The binder covers a patch of the DUF3127 domain-containing protein from Bacteroidota that spans its C-terminal strand, a short helix and the loop leading into that helix. Acidic and basic side chains mingle there with leucines and a valine. The binder is a nanobody (VHH) of 116 residues. All structures and binding effects described here come from computation, not experiment.

Target sequence: MEVTGKIAHILPTVEGQGKNGPWKKQQVVVEYGDKYPKMACFTLWGDLILEDEGLAGETVEVSFDLESRENNGRWFTDAKAWKFKVL

Starting nanobody: QVQLVESGGGLVQPRGSLRLSCAASGFTFSDYWMSWYRQAPGKEREMVSTINISGDRTNYSDSVKGRFTISRDNAKNTVYLHMNSLKPEDTAVYYCNALGYGSLPWGQGTQVTVSS

Backbone model:
Amino acid sequence: MEVTGKIAHILPTVEGQGKNGPWKKQQVVVEYGDKYPKMACFTLWGDLILEDEGLAGETVEVSFDLESRENNGRWFTDAKAWKFKVL
Amino acid sequence: QVQLVESGGGLVQPRGSLRLSCAASGFTFSDYWMSWYRQAPGKEREMVSTINISGDRTNYSDSVKGRFTISRDNAKNTVYLHMNSLKPEDTAVYYCNALGYGSLPWGQGTQVTVSS
Repeated sequence: MEVTGKIAHILPTVEGQGKNGPWKKQQVVVEYGDKYPKMACFTLWGDLILEDEGLAGETVEVSFDLESRENNGRWFTDAKAWKFKVL
Repeated sequence: QVQLVESGGGLVQPRGSLRLSCAASGFTFSDYWMSWYRQAPGKEREMVSTINISGDRTNYSDSVKGRFTISRDNAKNTVYLHMNSLKPEDTAVYYCNALGYGSLPWGQGTQVTVSS
């Protein structure tokens, strides 16, 4: 799935230790849409993480998968980016 | 096959200079912002500099700002890092990568060693 929009927010990197070693993730919010813009929050992992905060405002083409998980009868969806192409 | 090949590292004295090169193949180099990273022993890989597609926008980490210059040649699929006023703290393996590509394999890197 792909979305093209403007990088609105680059949130701080979160780090931790997992069974497969250290991990890093980051949330990046993209404004997309024409007349009624919407915000989509994407999760970036590892080498995809944006370390340059100066990228806010740039146009990006995001390739992503949707993954949902259930918790106590409620479903939560993550938009997991696998490509984050700054135009 | 996608490939990145870094070169130009070496052993230099403090306040010395080096020019690194990164030759890219197997993808459309001119579609991507390119970045240089470095990894010192026992430390995580960190971003050093980024350059946009046309080469007219650059950014640098605070630790290298004013000393390093990133550039690119899209006709040669190559990104460069000119390093001046080198310090022992700049000792690391230097890598390039395409910003936002996601699954681009890292190259072997090029070792820069600044003696004390």

Residues are numbered sequentially along each chain, not by an antibody scheme, and belong to the nanobody unless marked as the target's. Each mutant is built on and compared with the template, the best design so far, beginning with the starting nanobody.

## Mutant 1

What's the binding verdict on serine in place of Arg57 and asparagine in place of Gly102? Unfavorable: predicted binding is much weaker. Arg57 in CDR2 forms a salt bridge with target Glu58, which serine cannot reproduce, while Gly102 in CDR3 only brushes target Leu48 and Trp82. The mutant has no reliable bound pose, so the lost charge pair is only a plausible cause.

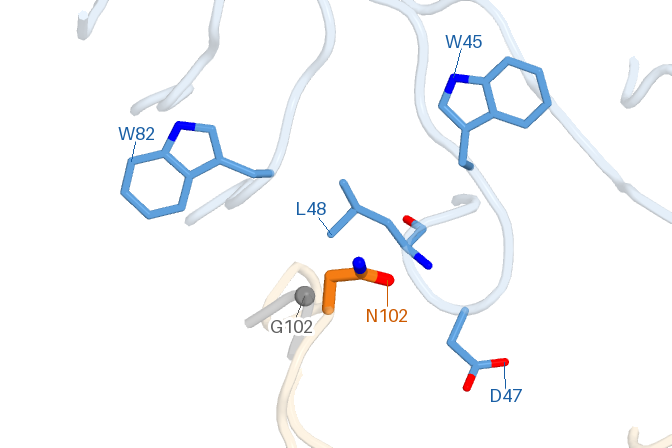
Asparagine in place of Gly102 near target Trp45, Asp47, Leu48 and Trp82, with old side chains gray, new ones orange and target residues blue. The close-ups each come from a single predicted structure, whose polar contacts are dashed; the discussion ignores those that don't recur across predictions.

## Mutant 2

How do alanine in place of Asn59 and methionine in place of Leu99 affect the bound state? The modelled bound state is greatly destabilised, and its geometry becomes uncertain. Alanine cannot make the hydrogen bond that Asn59 in CDR2 offers target Asp52. Leu99 in CDR3 rests against target Leu55, where the longer methionine may fit poorly.

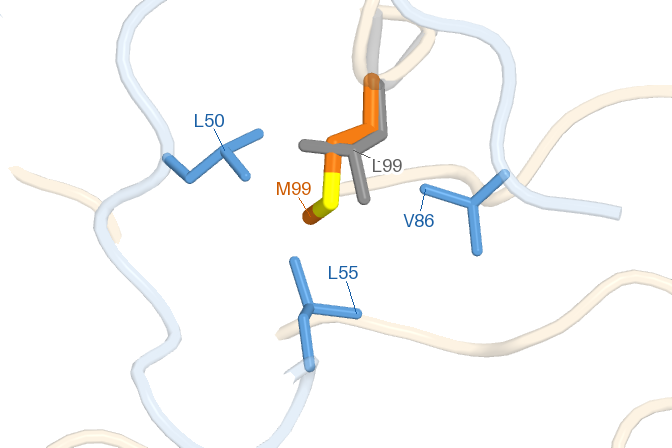
Methionine in place of Leu99, overlaid on the template's pose, with target Leu50, Leu55 and Val86.

## Mutant 3

Would you expect tyrosine in place of Arg57 and methionine in place of Gly100 to destabilise the complex? Yes, severe destabilisation is predicted, with no trustworthy pose. Tyrosine lacks the charge to pair with target Glu58. Gly100 in CDR3 hydrogen-bonds backbone to backbone with target Phe84, a close approach that a side chain might obstruct.

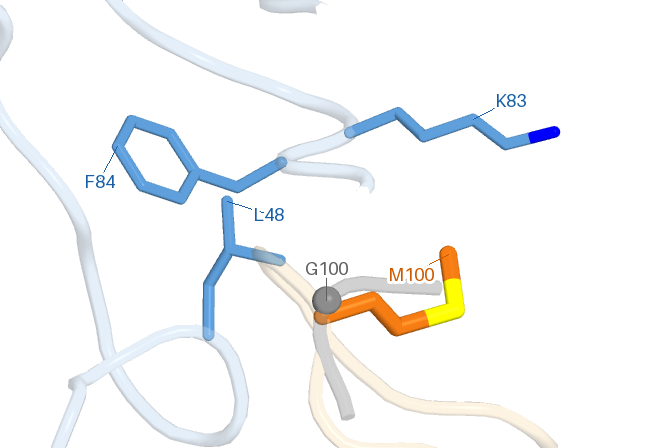
Methionine in place of Gly100, overlaid on the template's pose, with target Leu48, Lys83 and Phe84.

## Mutant 4

Do leucine in place of Ile53 and valine in place of Leu99 bring stronger binding than the template's? Yes, stronger binding is predicted. Ile53 in CDR2 only grazes target Val86 and Leu87, whereas leucine settles against Leu87. Val99 trades leucine's packing on target Leu55 for light contact with target Leu50, Leu55, Phe84 and Val86.

Elsewhere, Tyr37 now packs against target Glu51, and Thr50 meets target Asp52 and hydrogen-bonds to it. The smaller valine may let the nanobody seat more closely, though neither mutation is tested alone. Both are carried into the new template.

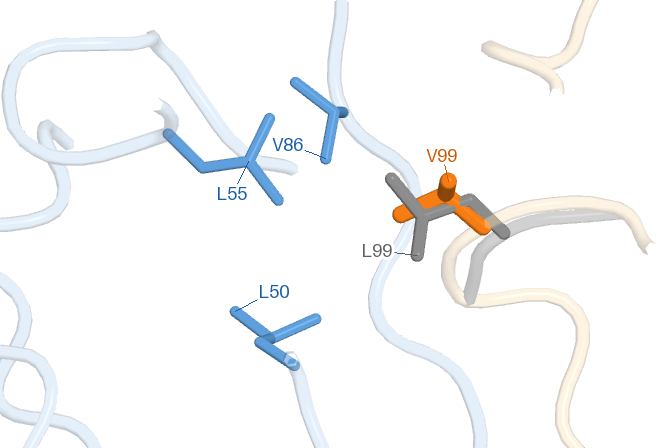
Valine in place of Leu99, with target Leu50, Leu55 and Val86.

## Mutant 5

Is binding gained or reduced with tyrosine in place of Trp33 and phenylalanine in place of Leu53? Predicted binding is sharply reduced, and no dependable pose emerges. Trp33 in CDR1 lies across target Leu55, Glu58 and Val86, a span that tyrosine's single ring may not cover. Phenylalanine could also be too bulky beside target Leu87.

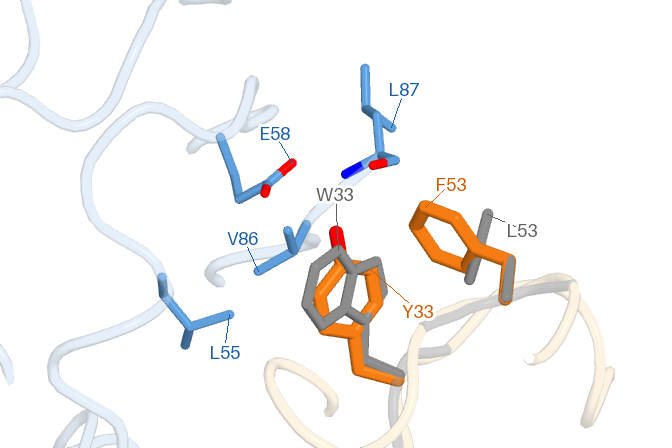
Tyrosine in place of Trp33 and phenylalanine in place of Leu53, overlaid on the template's pose, with target Leu55, Glu58, Val86 and Leu87.

## Mutant 6

What's the verdict on tyrosine in place of Asp31 and histidine in place of Gly100? Unfavorable: computed binding is far weaker. Asp31 in CDR1 forms a salt bridge with target Lys85, which neutral tyrosine cannot do. Histidine may crowd the backbone pairing with target Phe84, but the pose is too uncertain to tell.

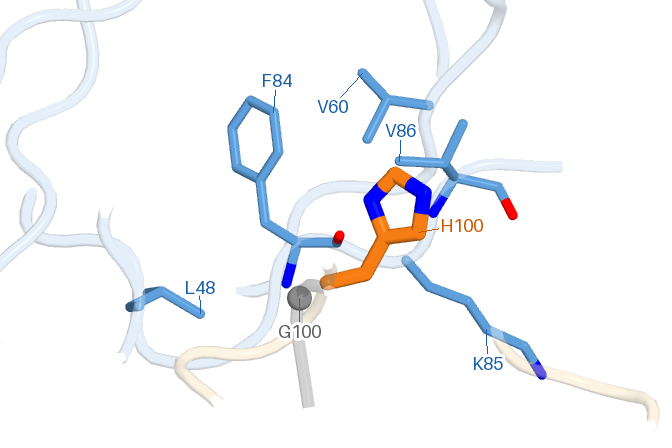
Histidine in place of Gly100, overlaid on the template's pose, with target Leu48, Val60, Phe84, Lys85 and Val86.

## Mutant 7

What happens to the bound state with glutamine in place of Thr50 and leucine in place of Gly100? It is strongly destabilised in the model, leaving no credible pose. Thr50 in CDR2 reaches target Asp52 with a short hydroxyl side chain, and glutamine may overshoot. Leucine adds bulk where glycine meets the backbone of target Phe84.

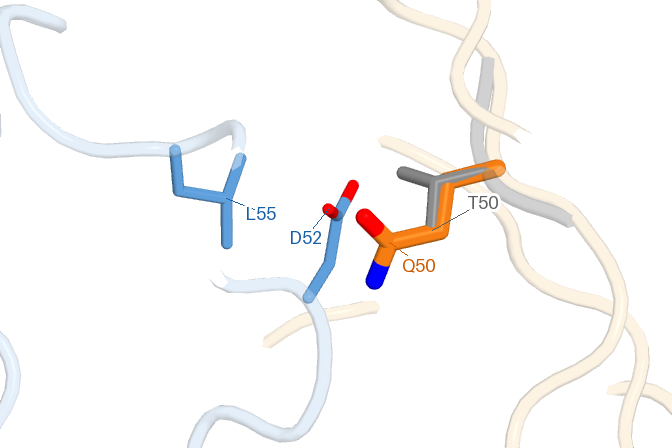
Glutamine in place of Thr50, overlaid on the template's pose, with target Asp52 and Leu55.

## Mutant 8

Would serine in place of Leu53 and lysine in place of Tyr101 destabilise the complex? Yes, the complex is likely much less stable, and the nanobody cannot be placed reliably. Serine offers little nonpolar surface to target Leu87. Tyr101 in CDR3 skims target Leu48, Trp82 and Lys83, and a lysine there might be repelled by Lys83.

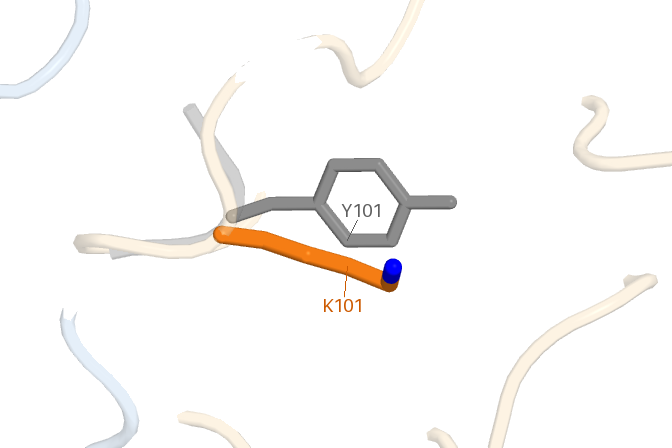
Lysine in place of Tyr101, with no target residue close enough to be drawn.

## Mutant 9

Do methionine in place of Val99 and glutamate in place of Gly102 strengthen binding? No, predicted binding weakens greatly, with no clear pose. Val99 sits lightly among hydrophobic target residues, where methionine may again be too long. Gly102 lies close to target Asp47, so glutamate could bring like charges together.

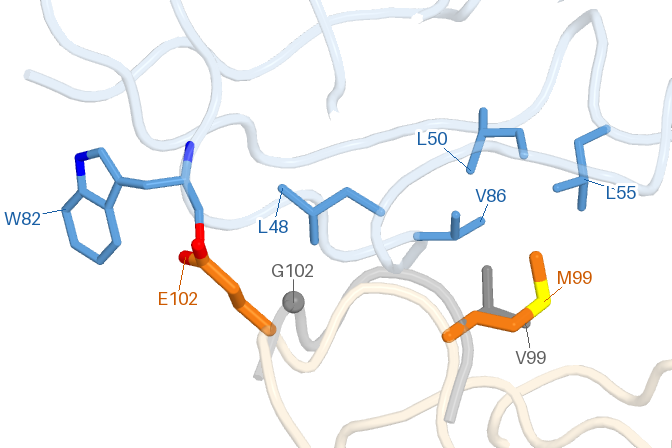
Methionine in place of Val99 and glutamate in place of Gly102, with target Leu48, Leu50, Leu55, Trp82 and Val86.

## Mutant 10

Is binding gained or reduced with lysine in place of Tyr32 and tyrosine in place of Thr50? It is heavily reduced in the prediction, and the pose is unresolved. Tyr32 in CDR1 hydrogen-bonds to target Lys83 and leans on target Lys85, both likely to repel another lysine. Tyrosine at position 50 keeps a hydroxyl but may be too large beside target Asp52.

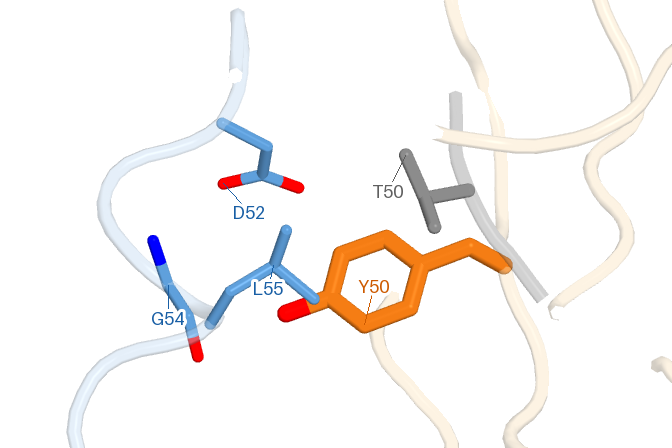
Tyrosine in place of Thr50, with target Asp52, Gly54 and Leu55.

## Mutant 11

What's the binding verdict on lysine in place of Tyr32 and phenylalanine in place of Leu53? Unfavorable: much weaker binding is expected, without a reliable pose. Charge repulsion near target Lys83 and Lys85 and crowding at target Leu87 are both plausible. Each mutation has appeared before, but never alone, so their effects cannot be separated.

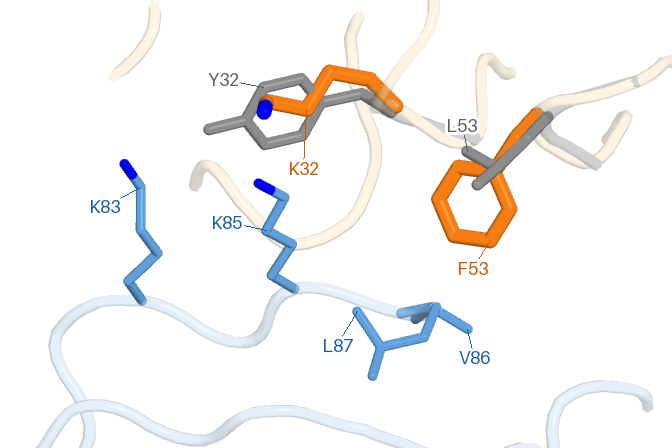
Lysine in place of Tyr32 and phenylalanine in place of Leu53, overlaid on the template's pose, with target Lys83, Lys85, Val86 and Leu87.

## Mutant 12

How would you characterise the impact of serine in place of both Thr50 and Asn52 on the bound state? The modelled bound state is stabilised. Ser50 keeps the hydrogen bond to target Asp52 but gives up threonine's packing there. Position 52, also in CDR2, has no lasting target contact before or after.

Arg57 now packs against target Glu58, and Asn59 against target Gly54. Removing threonine's methyl group may let CDR2 draw closer, although Ser52 could also help by shaping the loop. Both serines join the template.

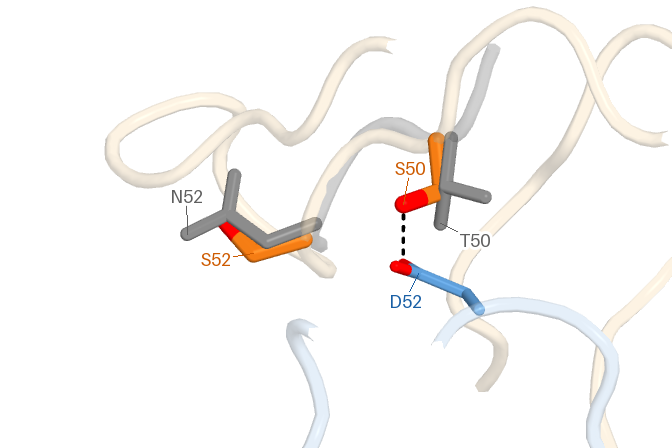
Serine in place of Thr50 and of Asn52, with target Asp52.

## Mutant 13

Would you expect methionine in place of Leu53 and asparagine in place of Val99 to destabilise the complex? Yes, a large loss of stability is predicted, and no convincing pose remains. Flexible methionine may fit target Leu87 less snugly. Asparagine puts a polar amide among target Leu50, Leu55, Phe84 and Val86, where burying it is probably costly.

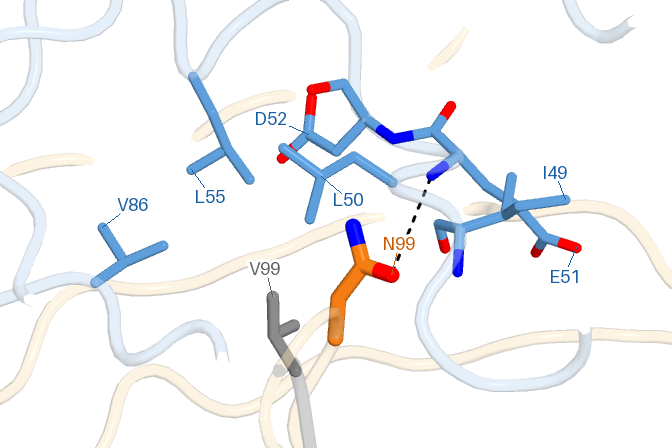
Asparagine in place of Val99, with target Ile49, Leu50, Glu51, Asp52, Leu55 and Val86.

## Mutant 14

Do aspartate in place of Leu53 and arginine in place of Gly102 give stronger binding than the template's? No, computed binding is far weaker. Asp53 keeps only a faint contact with target Leu87. Gly102 brushes target Asp47 and Leu48, but arginine finds no steady partner despite the nearby acid. Asp31 and Tyr32 stop packing on target Lys85, and Tyr32 loses its hydrogen bond to target Lys83, suggesting that CDR1 loosens too.

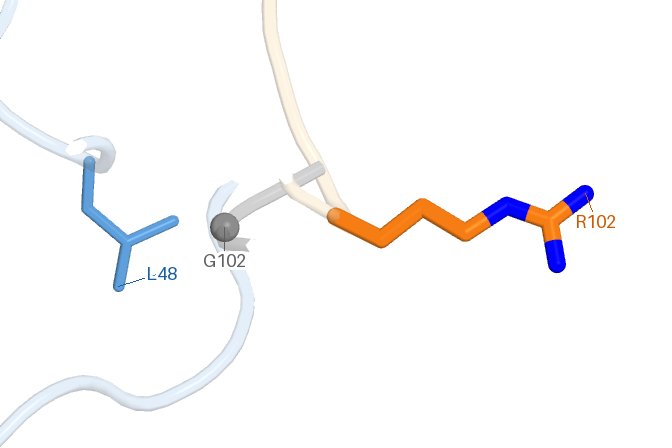
Arginine in place of Gly102, with target Leu48.

## Mutant 15

Is binding gained or reduced with asparagine in place of Asp31 and isoleucine in place of Tyr32? Predicted binding is greatly reduced. Asn31 loses the salt bridge and merely grazes target Lys85 and Val86, while Ile32 holds neither of tyrosine's lysine partners. Tyr101 gains packing on target Lys83, but framework residues Tyr37 and Met47 stop packing on target Glu51. The charge and the aromatic hydroxyl may both matter.

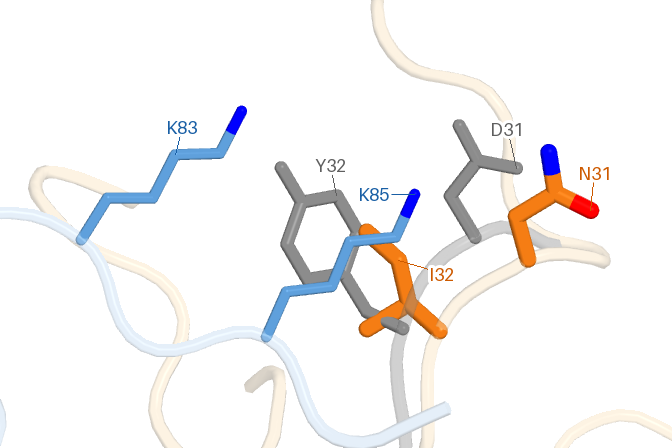
Asparagine in place of Asp31 and isoleucine in place of Tyr32, with target Lys83 and Lys85.

## Mutant 16

What's the verdict on valine in place of Tyr32 and glutamine in place of Leu53? Unfavorable: modelled binding is much weaker. Val32 loses contact with target Lys83 and Lys85, and Gln53 exchanges packing on target Leu87 for a hydrogen bond to the backbone of target Val86.

Tyr101 again packs on target Lys83, but Asp31 loses its salt bridge and Trp33 its hydrogen bond to the backbone of target Leu87. One new hydrogen bond apparently cannot offset these losses.

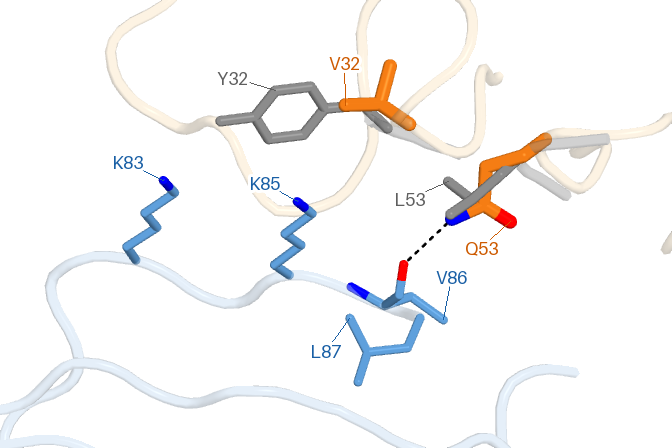
Valine in place of Tyr32 and glutamine in place of Leu53, with target Lys83, Lys85, Val86 and Leu87.

## Mutant 17

How do threonine in place of Ser50 and serine in place of Leu53 affect the bound state? It is predicted to be destabilised. Thr50 keeps the hydrogen bond and regains packing on target Asp52, while Ser53 loses hold of target Leu87. Tyr32 gains packing on target Lys83, but the Arg57 and Asn59 packing that arrived with mutant 12 disappears. This fits the idea that threonine holds CDR2 slightly away, though Ser53 may share responsibility.

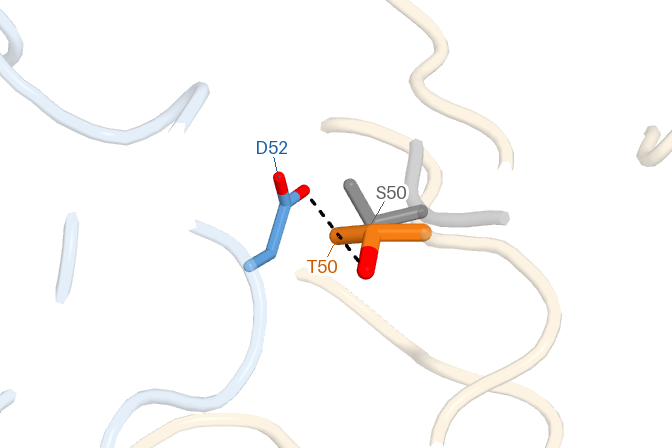
Threonine in place of Ser50, with target Asp52.

## Mutant 18

Would tyrosine in place of Arg57 and alanine in place of Gly100 destabilise the complex? Yes, it is likely far less stable, with no well-defined pose. Tyrosine again forfeits the salt bridge to target Glu58. Even alanine's methyl may hinder the backbone bond to target Phe84, but the accompanying mutation leaves that unproven.

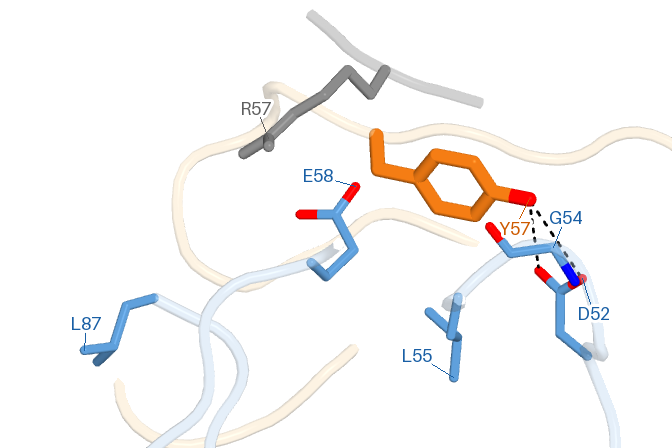
Tyrosine in place of Arg57, with target Asp52, Gly54, Leu55, Glu58 and Leu87.

## Mutant 19

Do aspartate in place of Arg57 and isoleucine in place of Tyr101 bring stronger binding? No, predicted binding weakens. Asp57 turns the salt bridge with target Glu58 into a meeting of like charges. Ile101 still skims target Leu48 and Trp82 but leaves target Lys83, against which Tyr32 now packs. The contacts do not explain why this charge reversal fares less badly than the other mutants lacking Arg57.

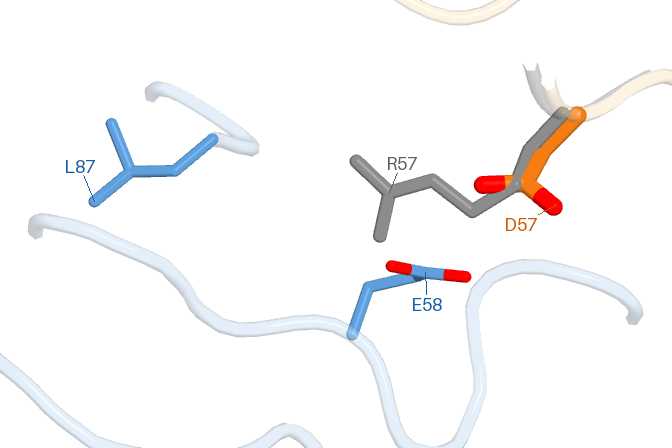
Aspartate in place of Arg57, with target Glu58 and Leu87.

## The overall best

Mutant 12 is the best design, carrying Ser50, Ser52, Leu53 and Val99. Its interface is confidently modelled, and it is predicted to bind far better than the starting nanobody.

Final nanobody: QVQLVESGGGLVQPRGSLRLSCAASGFTFSDYWMSWYRQAPGKEREMVSSISLSGDRTNYSDSVKGRFTISRDNAKNTVYLHMNSLKPEDTAVYYCNAVGYGSLPWGQGTQVTVSS

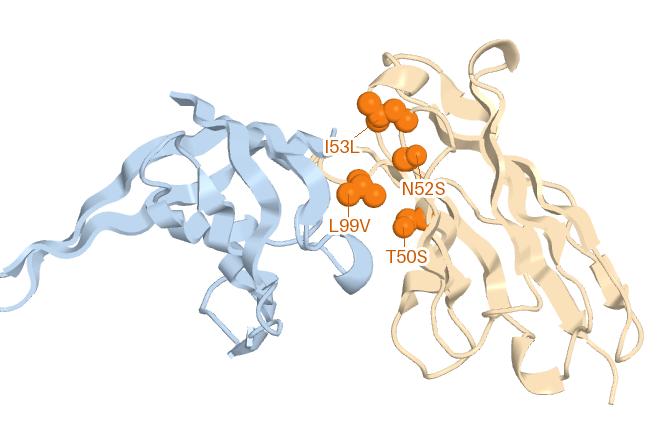
The whole final complex, with the target pale blue, the binder pale orange and side chains that differ from the start as orange spheres.

## What this target wants

Along the target's C-terminal strand, the predictions favor an acid at position 31 for target Lys85, tyrosine at 32 for target Lys83 and Lys85, and glycine at 100 for backbone pairing with target Phe84. The hydrophobic patch suits tryptophan at 33, leucine at 53 against target Leu87, and a compact valine at 99.

On the acidic side, they favor arginine at 57 for target Glu58, with serine at 50 and asparagine at 59 hydrogen-bonding to target Asp52. In the framework, Tyr37 and Met47 rest on target Glu51, and Glu44 pairs with target Lys24 despite lying near target Glu15.

Because every mutant pairs two mutations, preferences at single positions remain inferences. The predictions argue against bulk at 50, any side chain at 100, methionine or asparagine at 99, polar or aromatic residues at 53, replacing Gly102, and like charges facing the target's lysines or acids.